Researcher: The target is a GAF domain-containing protein from Chloroflexota: MNPTELPPTVQKALGEEAAHDLVSWLDARLSSATPISAFTARQKANVFVLENISNLLLAATPELQEVGNRPVWHVPIDLTLPKKGRVGRIGTIAIDATYGEVHYDDKLVDEMTAVTERLMHEAITS

The starting minibinder is: SRRRIFFKLSDEDVEILKALIMGPGEDEKDKEEKIKIIKKIAGDDKDLEENLKMILKSTPGYKDQ

A model of the two together, with the target as the first chain:
Amino acid sequence: MNPTELPPTVQKALGEEAAHDLVSWLDARLSSATPISAFTARQKANVFVLENISNLLLAATPELQEVGNRPVWHVPIDLTLPKKGRVGRIGTIAIDATYGEVHYDDKLVDEMTAVTERLMHEAITS
Amino acid sequence: SRRRIFFKLSDEDVEILKALIMGPGEDEKDKEEKIKIIKKIAGDDKDLEENLKMILKSTPGYKDQ
């Protein structure tokens, strides 16, 4: 998509200052980021755990926090088994509320996988 | 390859589910289509069907009325 520019005839009719103000207003409105909603953060967390850990994990209600002037969703992840329901909490996923980046590393994934295995074993043997 | 704990799902099933989670689902037609796909994946396995329905309830537009 081309940058925001007015046709030359429109720019001439408005004048330099008015055309600049209109372009600036349009750019600001088009560039303003709507923070990712709690629902979207929850969905991103669901995709992340399904892809990396297990289909038995479900995201719970996200909590929005501010970390260094940046909004971050903290999304709890619960182990849910058929017939038993919610068994326990595995951990939380942090998701940048502006850009939607899921903050993780291999250590986080491994730890959550180990907790999942432990809770599954405990639930089955109880 | 990472360790993953799939309850009765193949890797291909997981890719289908990722698409269902992120895809449109705000009207009743989209919801019905997602349920058909879930039932095809689950077959006669009621526990797997329950698991997949729980996943679906987290999708955008999957609303109880």

Modeller: Every structure and binding outcome here comes from computation, not experiment.

Researcher: What does Lys29→Glu do? That lysine, in the binder's second helix, has no lasting contact with the target.

Modeller: Computed binding is essentially unchanged, so the starting design remains the template. Glu29 makes no lasting contact either, which probably explains why reversing the charge is tolerated. Elsewhere, binder Phe6 settles against target Ser54.

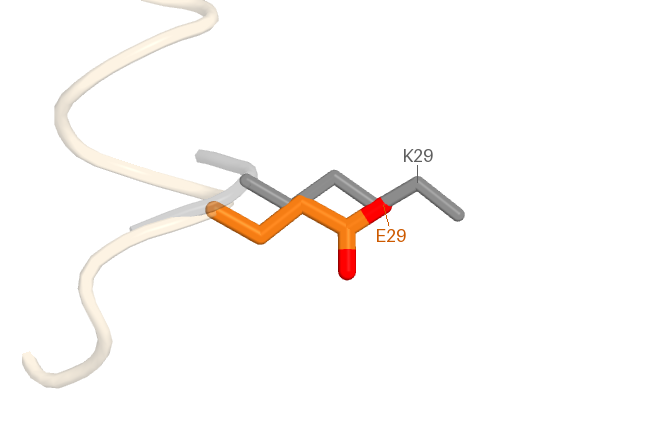
Lys29→Glu, with the old side chain gray and the new one orange; target residues, blue in these close-ups, are too distant to appear. Here and below, any dashes link polar atoms that lie close in one sampled model; a bond that most other predictions lack is treated as absent in the text.

Researcher: What about Arg2→Leu, Phe7→Tyr, Asp47→Lys and Ser58→Arg together? In the binder's opening loop, Arg2 forms a salt bridge with target Asp106, and Phe7 lies against target Leu56 and Pro82. In its third helix, Asp47 pairs with target Lys83, and Ser58 hydrogen-bonds to target Asn46.

Modeller: Computed binding goes down sharply, and the binder cannot be placed reliably. Removing favorable charge pairs may contribute, as may crowding from Arg58, but no swap can be singled out.

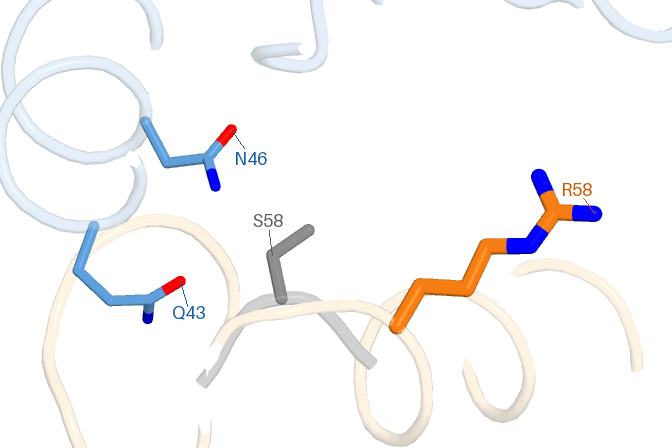
Ser58→Arg near target Gln43 and Asn46, with the variant overlaid on the earlier pose.

Researcher: Take Phe7→Tyr with Asp47→Val, Asn51→Val and Ile55→Met. In the binder's third helix, Asn51 hydrogen-bonds to target Asn55, including its backbone, and Ile55 rests against target Leu58.

Modeller: This is a much poorer predicted binder, with no dependable pose. Valine's side chain can supply neither Asn51's hydrogen bonds nor Asp47's charge, though the other swaps could also be responsible.

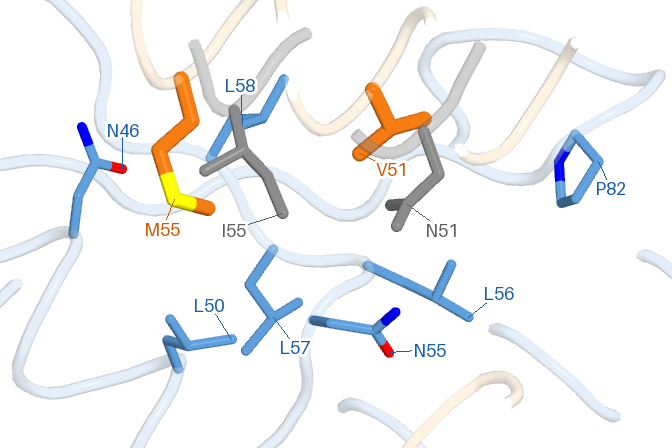
Ile55→Met and Asn51→Val near target Asn55, Leu56 and Leu58.

Researcher: And Ile5→Val alone? This loop residue's backbone hydrogen-bonds to target Ile53 and Ser54, and it nestles against target Thr116, Glu117 and Met120.

Modeller: The predicted effect is negative. Val5 touches target Ser54 and Thr113 but loses the backbone bonds, while binder Phe6 takes over the contacts with target Thr116 and Met120. Isoleucine's extra carbon seems to help hold the loop in register.

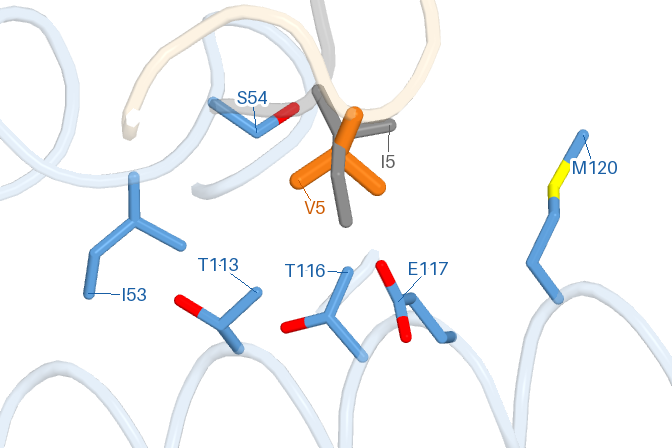
Ile5→Val among target Ile53, Ser54, Thr113, Thr116, Glu117 and Met120.

Researcher: How does Leu17→Gly fare? The leucine, in the binder's first helix, only grazes target Leu50.

Modeller: Computed binding goes down steeply, leaving the pose uncertain. Such a light contact hardly accounts for that. Glycine favors helices poorly and removes a hydrophobic side chain, so the binder's own fold may suffer.

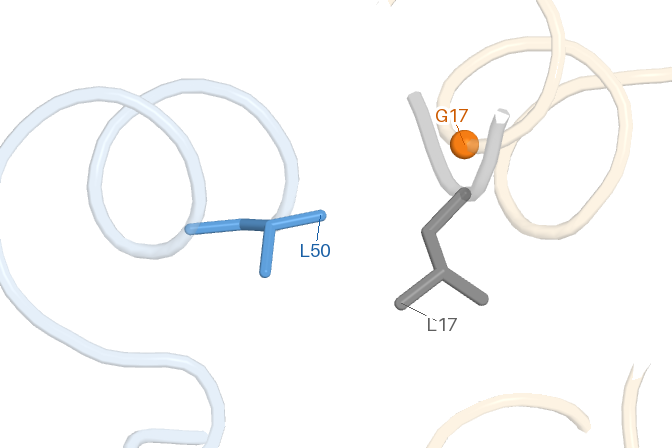
Leu17→Gly beside target Leu50, with the variant overlaid on the earlier pose.

Researcher: What about Leu48→Ile, in the third helix, where the leucine just brushes target Asn55?

Modeller: The predicted effect is strongly negative, and no trustworthy complex emerges. The contacts don't explain it. Isoleucine branches closer to the backbone, which might disturb the helix or the binder's core.

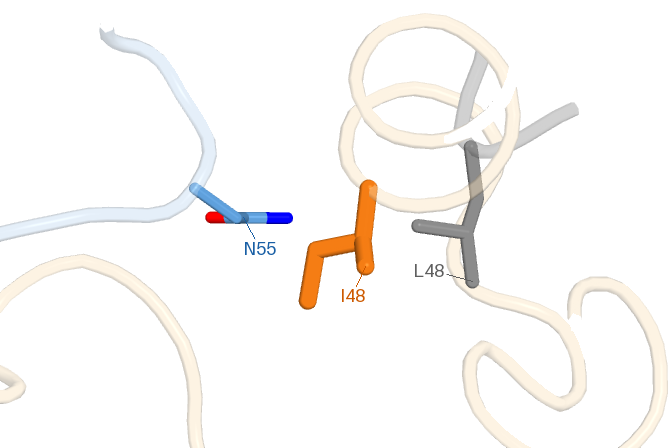
Leu48→Ile beside target Asn55.

Researcher: Consider Arg3→Lys, Phe6→Trp, Ser58→Asn and Thr59→Ala. On the target, Arg3 skims Asn52, Thr113 and Glu117, Phe6 skims Leu50 and Asn55, Ser58 bonds to Asn46, and Thr59 grazes Phe39 and Gln43.

Modeller: Computed binding goes up, and this variant becomes the template. Trp6 lies against target Asn55, Leu56 and Pro82, the last of which binder Phe7 gives up. Lys3 has no lasting partner, and Asn58 and Ala59 touch only lightly. The broad tryptophan ring plausibly covers that partly nonpolar patch well, but its contribution isn't isolated.

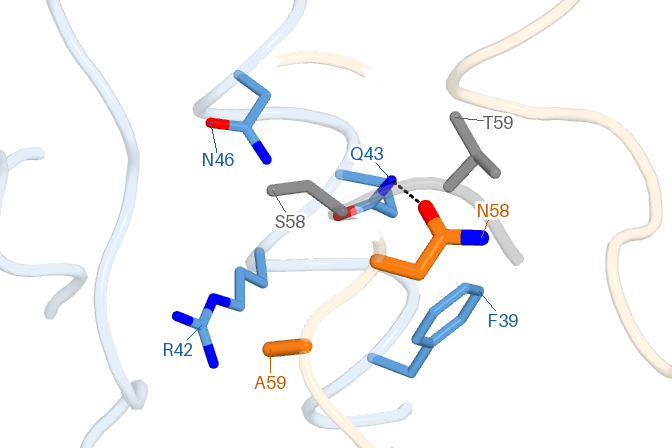
Ser58→Asn and Thr59→Ala near target Phe39, Arg42, Gln43 and Asn46.

Researcher: What happens with Ile55→Glu? In the new template, this third-helix isoleucine sits against target Asn55 and Leu58.

Modeller: It is a far poorer predicted binder, without a convincing pose. Glutamate probably pays heavily for giving up water to bury its charge beside a leucine.

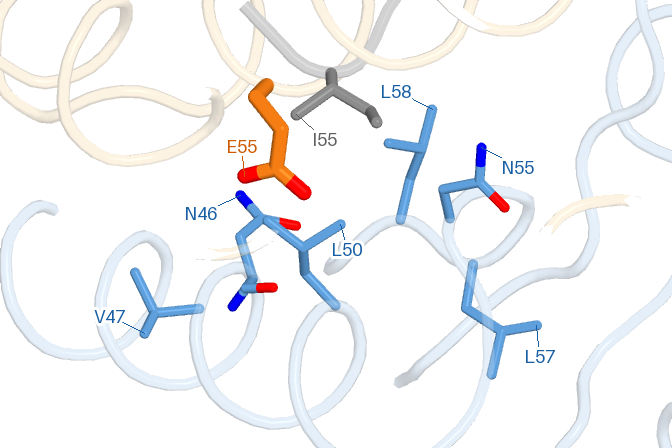
Ile55→Glu near target Leu50, Asn55 and Leu58, with the variant overlaid on the earlier pose.

Researcher: Suppose we combine Phe7→Ile, Asn51→Leu, Ala59→Ser and Tyr62→Trp. Phe7 now only brushes target Asn55, to which Asn51 still bonds. Ala59 grazes target Phe39 and Arg42, and Tyr62, in the binder's tail, has no regular partner.

Modeller: Computed binding goes down a long way, and the placement becomes unreliable. Leucine cannot reproduce Asn51's side-chain hydrogen bonding, which is one possible cause among several.

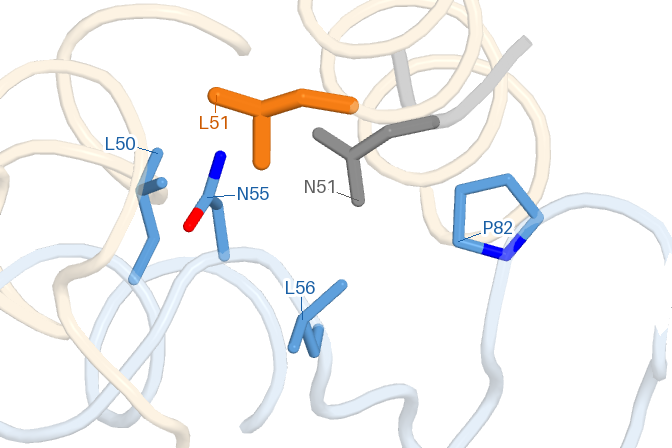
Asn51→Leu near target Asn55, Leu56 and Pro82, with the variant overlaid on the earlier pose.

Researcher: And Met22→Ser? This first-helix methionine lies across target Gln43, Lys44 and Val47.

Modeller: The predicted effect is heavily negative, with no credible docking. Serine is probably too short and polar to cover the valine and the hydrocarbon stretches of its neighbors.

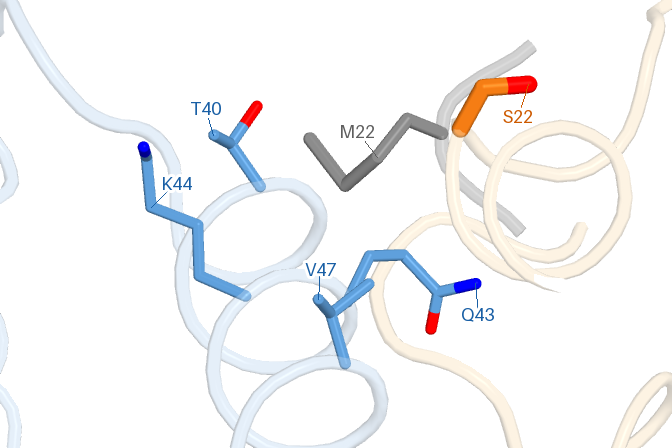
Met22→Ser near target Gln43, Lys44 and Val47, with the variant overlaid on the earlier pose.

Researcher: What of Phe7→Leu, Ile21→Ser, Asn51→Leu and Ala59→Pro? Ile21, in the first helix, touches target Val47 and Gln43, bonding to the latter through its backbone. The others contact the target as before.

Modeller: That makes a much poorer predicted binder, whose position is unresolved. Serine offers less hydrophobic surface, leucine lacks Asn51's amide, and proline can disrupt a helix, so any of these could contribute.

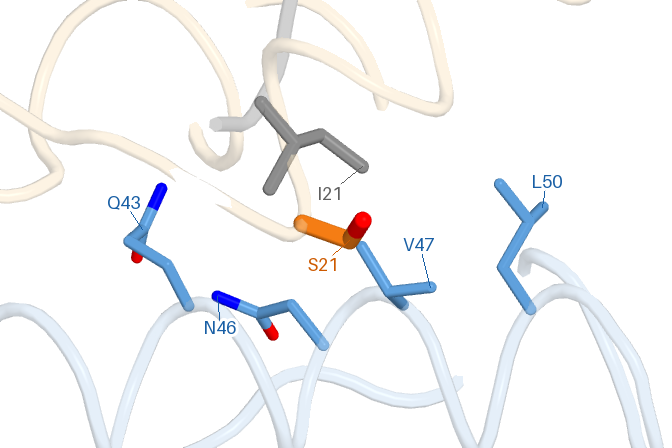
Ile21→Ser near target Gln43, Val47 and Leu50, with the variant overlaid on the earlier pose.

Researcher: How about Pro60→Asn? The proline ends the third helix and makes glancing contact with target Arg42.

Modeller: The predicted effect is positive, so Asn60 joins the template. It only skims target Phe39 and Gln43, which doesn't explain the gain. Releasing proline's backbone constraint may let the helix end settle more comfortably.

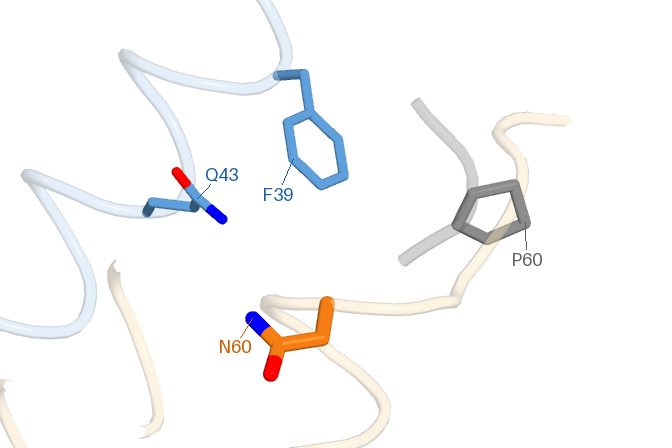
Pro60→Asn near target Phe39 and Gln43, with the old binder overlaid on the new pose.

Researcher: Take Trp6→Leu, Ile21→Phe, Asn51→Asp and Asp64→Lys. Trp6 covers target Asn55, Leu56 and Pro82, while Ile21 and Asn51 keep their partners. Asp64, in the tail, forms a salt bridge with target Arg42.

Modeller: Computed binding goes down drastically, and no pose is dependable. Leucine covers less than tryptophan, aspartate lacks asparagine's hydrogen-bond donor, and lysine could repel target Arg42. Their effects can't be separated from each other or from Phe21's.

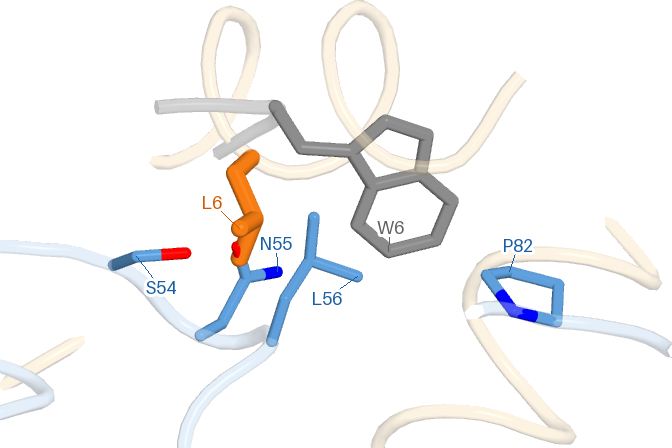
Trp6→Leu near target Asn55, Leu56 and Pro82, with the variant overlaid on the earlier pose.

Researcher: What does Phe7→Ile do alone? In this template, Phe7 rests against target Leu50 and Asn55, and its backbone bonds to that asparagine.

Modeller: The variant is a far poorer predicted binder and cannot be positioned with confidence. The flat ring apparently supports the loop in a way that a shorter, branched side chain cannot.

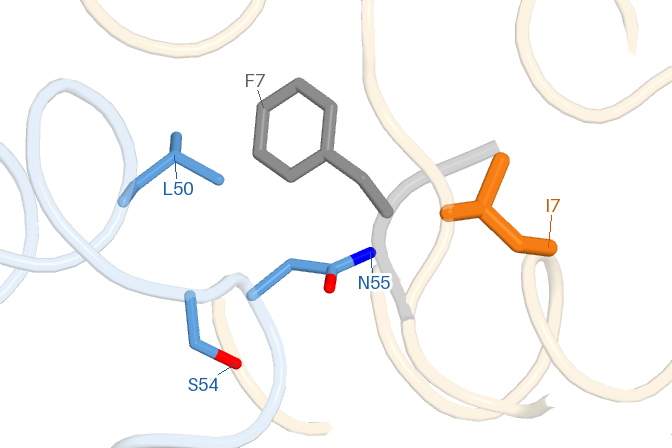
Phe7→Ile near target Leu50, Ser54 and Asn55.

Researcher: And Ala59→Ser by itself? The alanine, near the end of the third helix, now sits against target Asn46.

Modeller: Computed binding goes up, making this the template. Ser59 hydrogen-bonds to target Asn46, its backbone bonds to target Gln43, and binder Ile21 also gains contact with Asn46. A small hydroxyl seems suited to these polar neighbors. The earlier combination containing this swap probably suffered from its other swaps, although its template also differed.

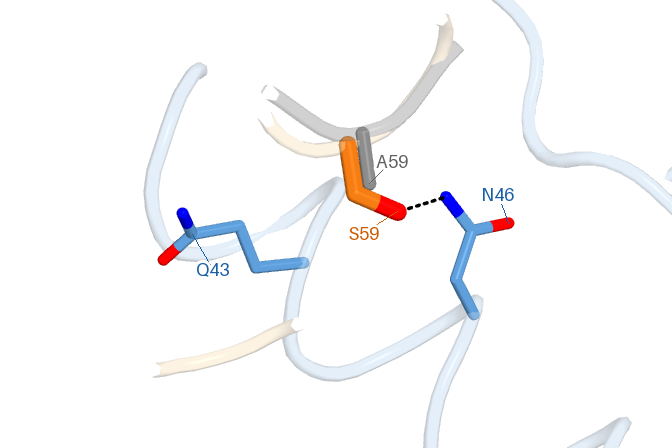
Ala59→Ser beside target Gln43 and Asn46.

Researcher: Consider Arg2→Lys, Trp6→Tyr, Asn51→His and Ser59→Val. On the target, Arg2 pairs with Asp106, Trp6 covers Asn55, Leu56 and Pro82, Asn51 bonds to Asn55, and Ser59 bonds to Gln43 and Asn46.

Modeller: The predicted effect is strongly negative. Lys2 loses the salt bridge, and Tyr6 shifts to target Leu56 and Met120. His51 keeps the bond to target Asn55's backbone, while Val59 touches target Asn46 without bonding. Binder Ile5 also loses its backbone bonds, suggesting that the loop slips, though no single swap can be blamed.

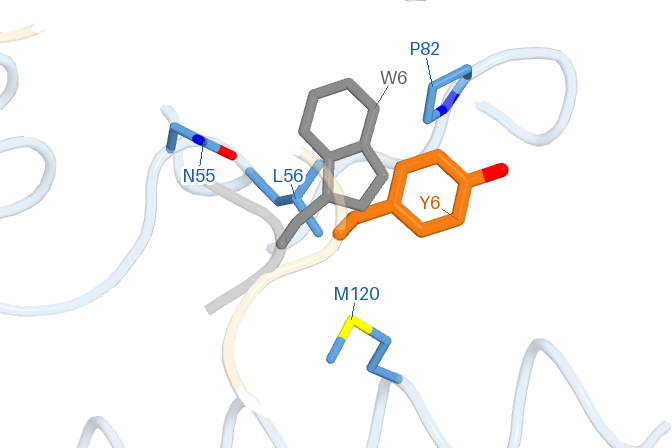
Trp6→Tyr near target Asn55, Leu56, Pro82 and Met120.

Researcher: What about Phe7→Ile with Ser59 in place? Phe7 still contacts target Leu50 and Asn55, with its backbone bond intact.

Modeller: Computed binding goes down, though less severely than before. Ile7 merely brushes target Asn55. Hydrogen bonds also vanish between binder Arg4 and target Glu51, binder Ile5 and target Ser54, and binder Asn58 and target Arg42. That again suggests the ring steadies contacts beyond its own.

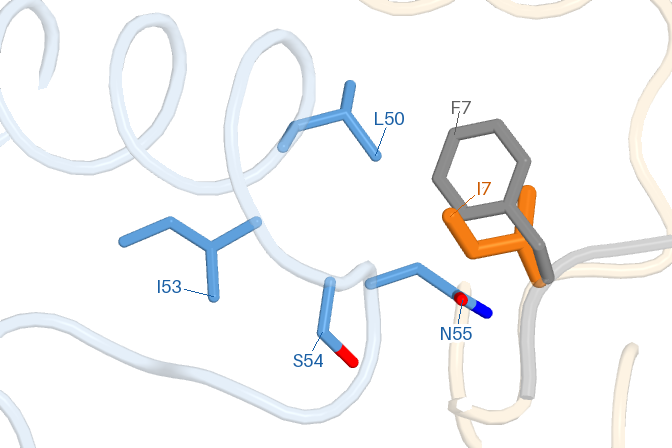
Phe7→Ile near target Leu50, Ile53, Ser54 and Asn55.

Researcher: And Phe7→Tyr, Leu9→Phe, Ile21→Val and Met54→Lys? Phe7 and its loop neighbor Leu9 both touch target Asn55. Ile21 meets target Gln43, Asn46 and Val47, and third-helix Met54 leans on target Leu58.

Modeller: This is a much poorer predicted binder, with no reliable arrangement. Lysine puts a charge beside a leucine, valine shortens a well-placed side chain, and the loop gains bulk, but the cause remains unresolved.

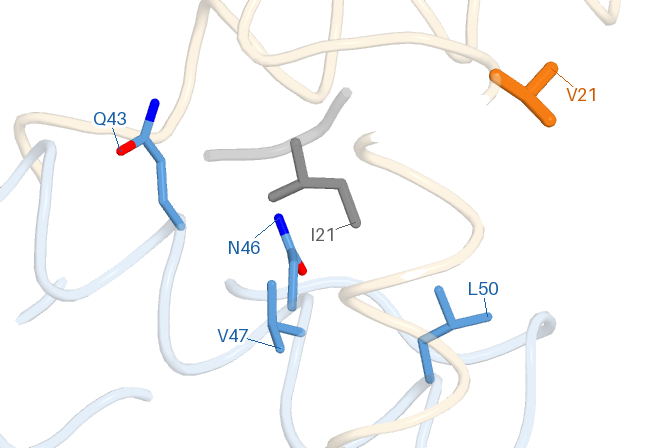
Ile21→Val near target Gln43, Asn46, Val47 and Leu50, with the variant overlaid on the earlier pose.

Researcher: Which design comes out best overall?

Modeller: The template carrying Arg3→Lys, Phe6→Trp, Ser58→Asn, Thr59→Ser and Pro60→Asn. It is a far better predicted binder than the start, with a confidently modelled interface: SRKRIWFKLSDEDVEILKALIMGPGEDEKDKEEKIKIIKKIAGDDKDLEENLKMILKNSNGYKDQ

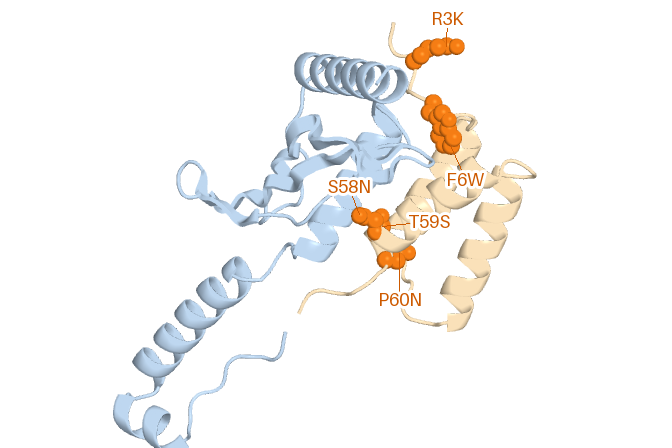
The final complex, with the target pale blue, the binder pale orange and side chains that differ from the start as orange spheres.

Researcher: What does this target want from a binder?

Modeller: The predictions favor a loop whose backbone bonds along target Ile53 to Asn55. In that loop, they favor isoleucine at position 5 against target Thr116 and Met120, and phenylalanine at 7 against target Leu50. Tryptophan at 6, over target Leu56 and Pro82, and arginine at 2, facing target Asp106, also appear helpful, though neither is tested alone.

On the binder's helices, they favor hydrophobic Ile21 and Met22 over target Val47, and Met54 and Ile55 over target Leu58, with the evidence clearest for 22 and 55. Polar partners suit the polar sites: binder Lys18 for target Glu51, binder Asn51 for target Asn55, and binder Asn58 and Ser59 for target Asn46. Asparagine is preferred to proline at 60.

The predictions argue against shrinking the hydrophobic contacts, placing a charge at 55, or replacing the ring at 7. They also favor keeping binder Leu17 and Leu48, which touch the target only modestly but may support the fold that presents everything else.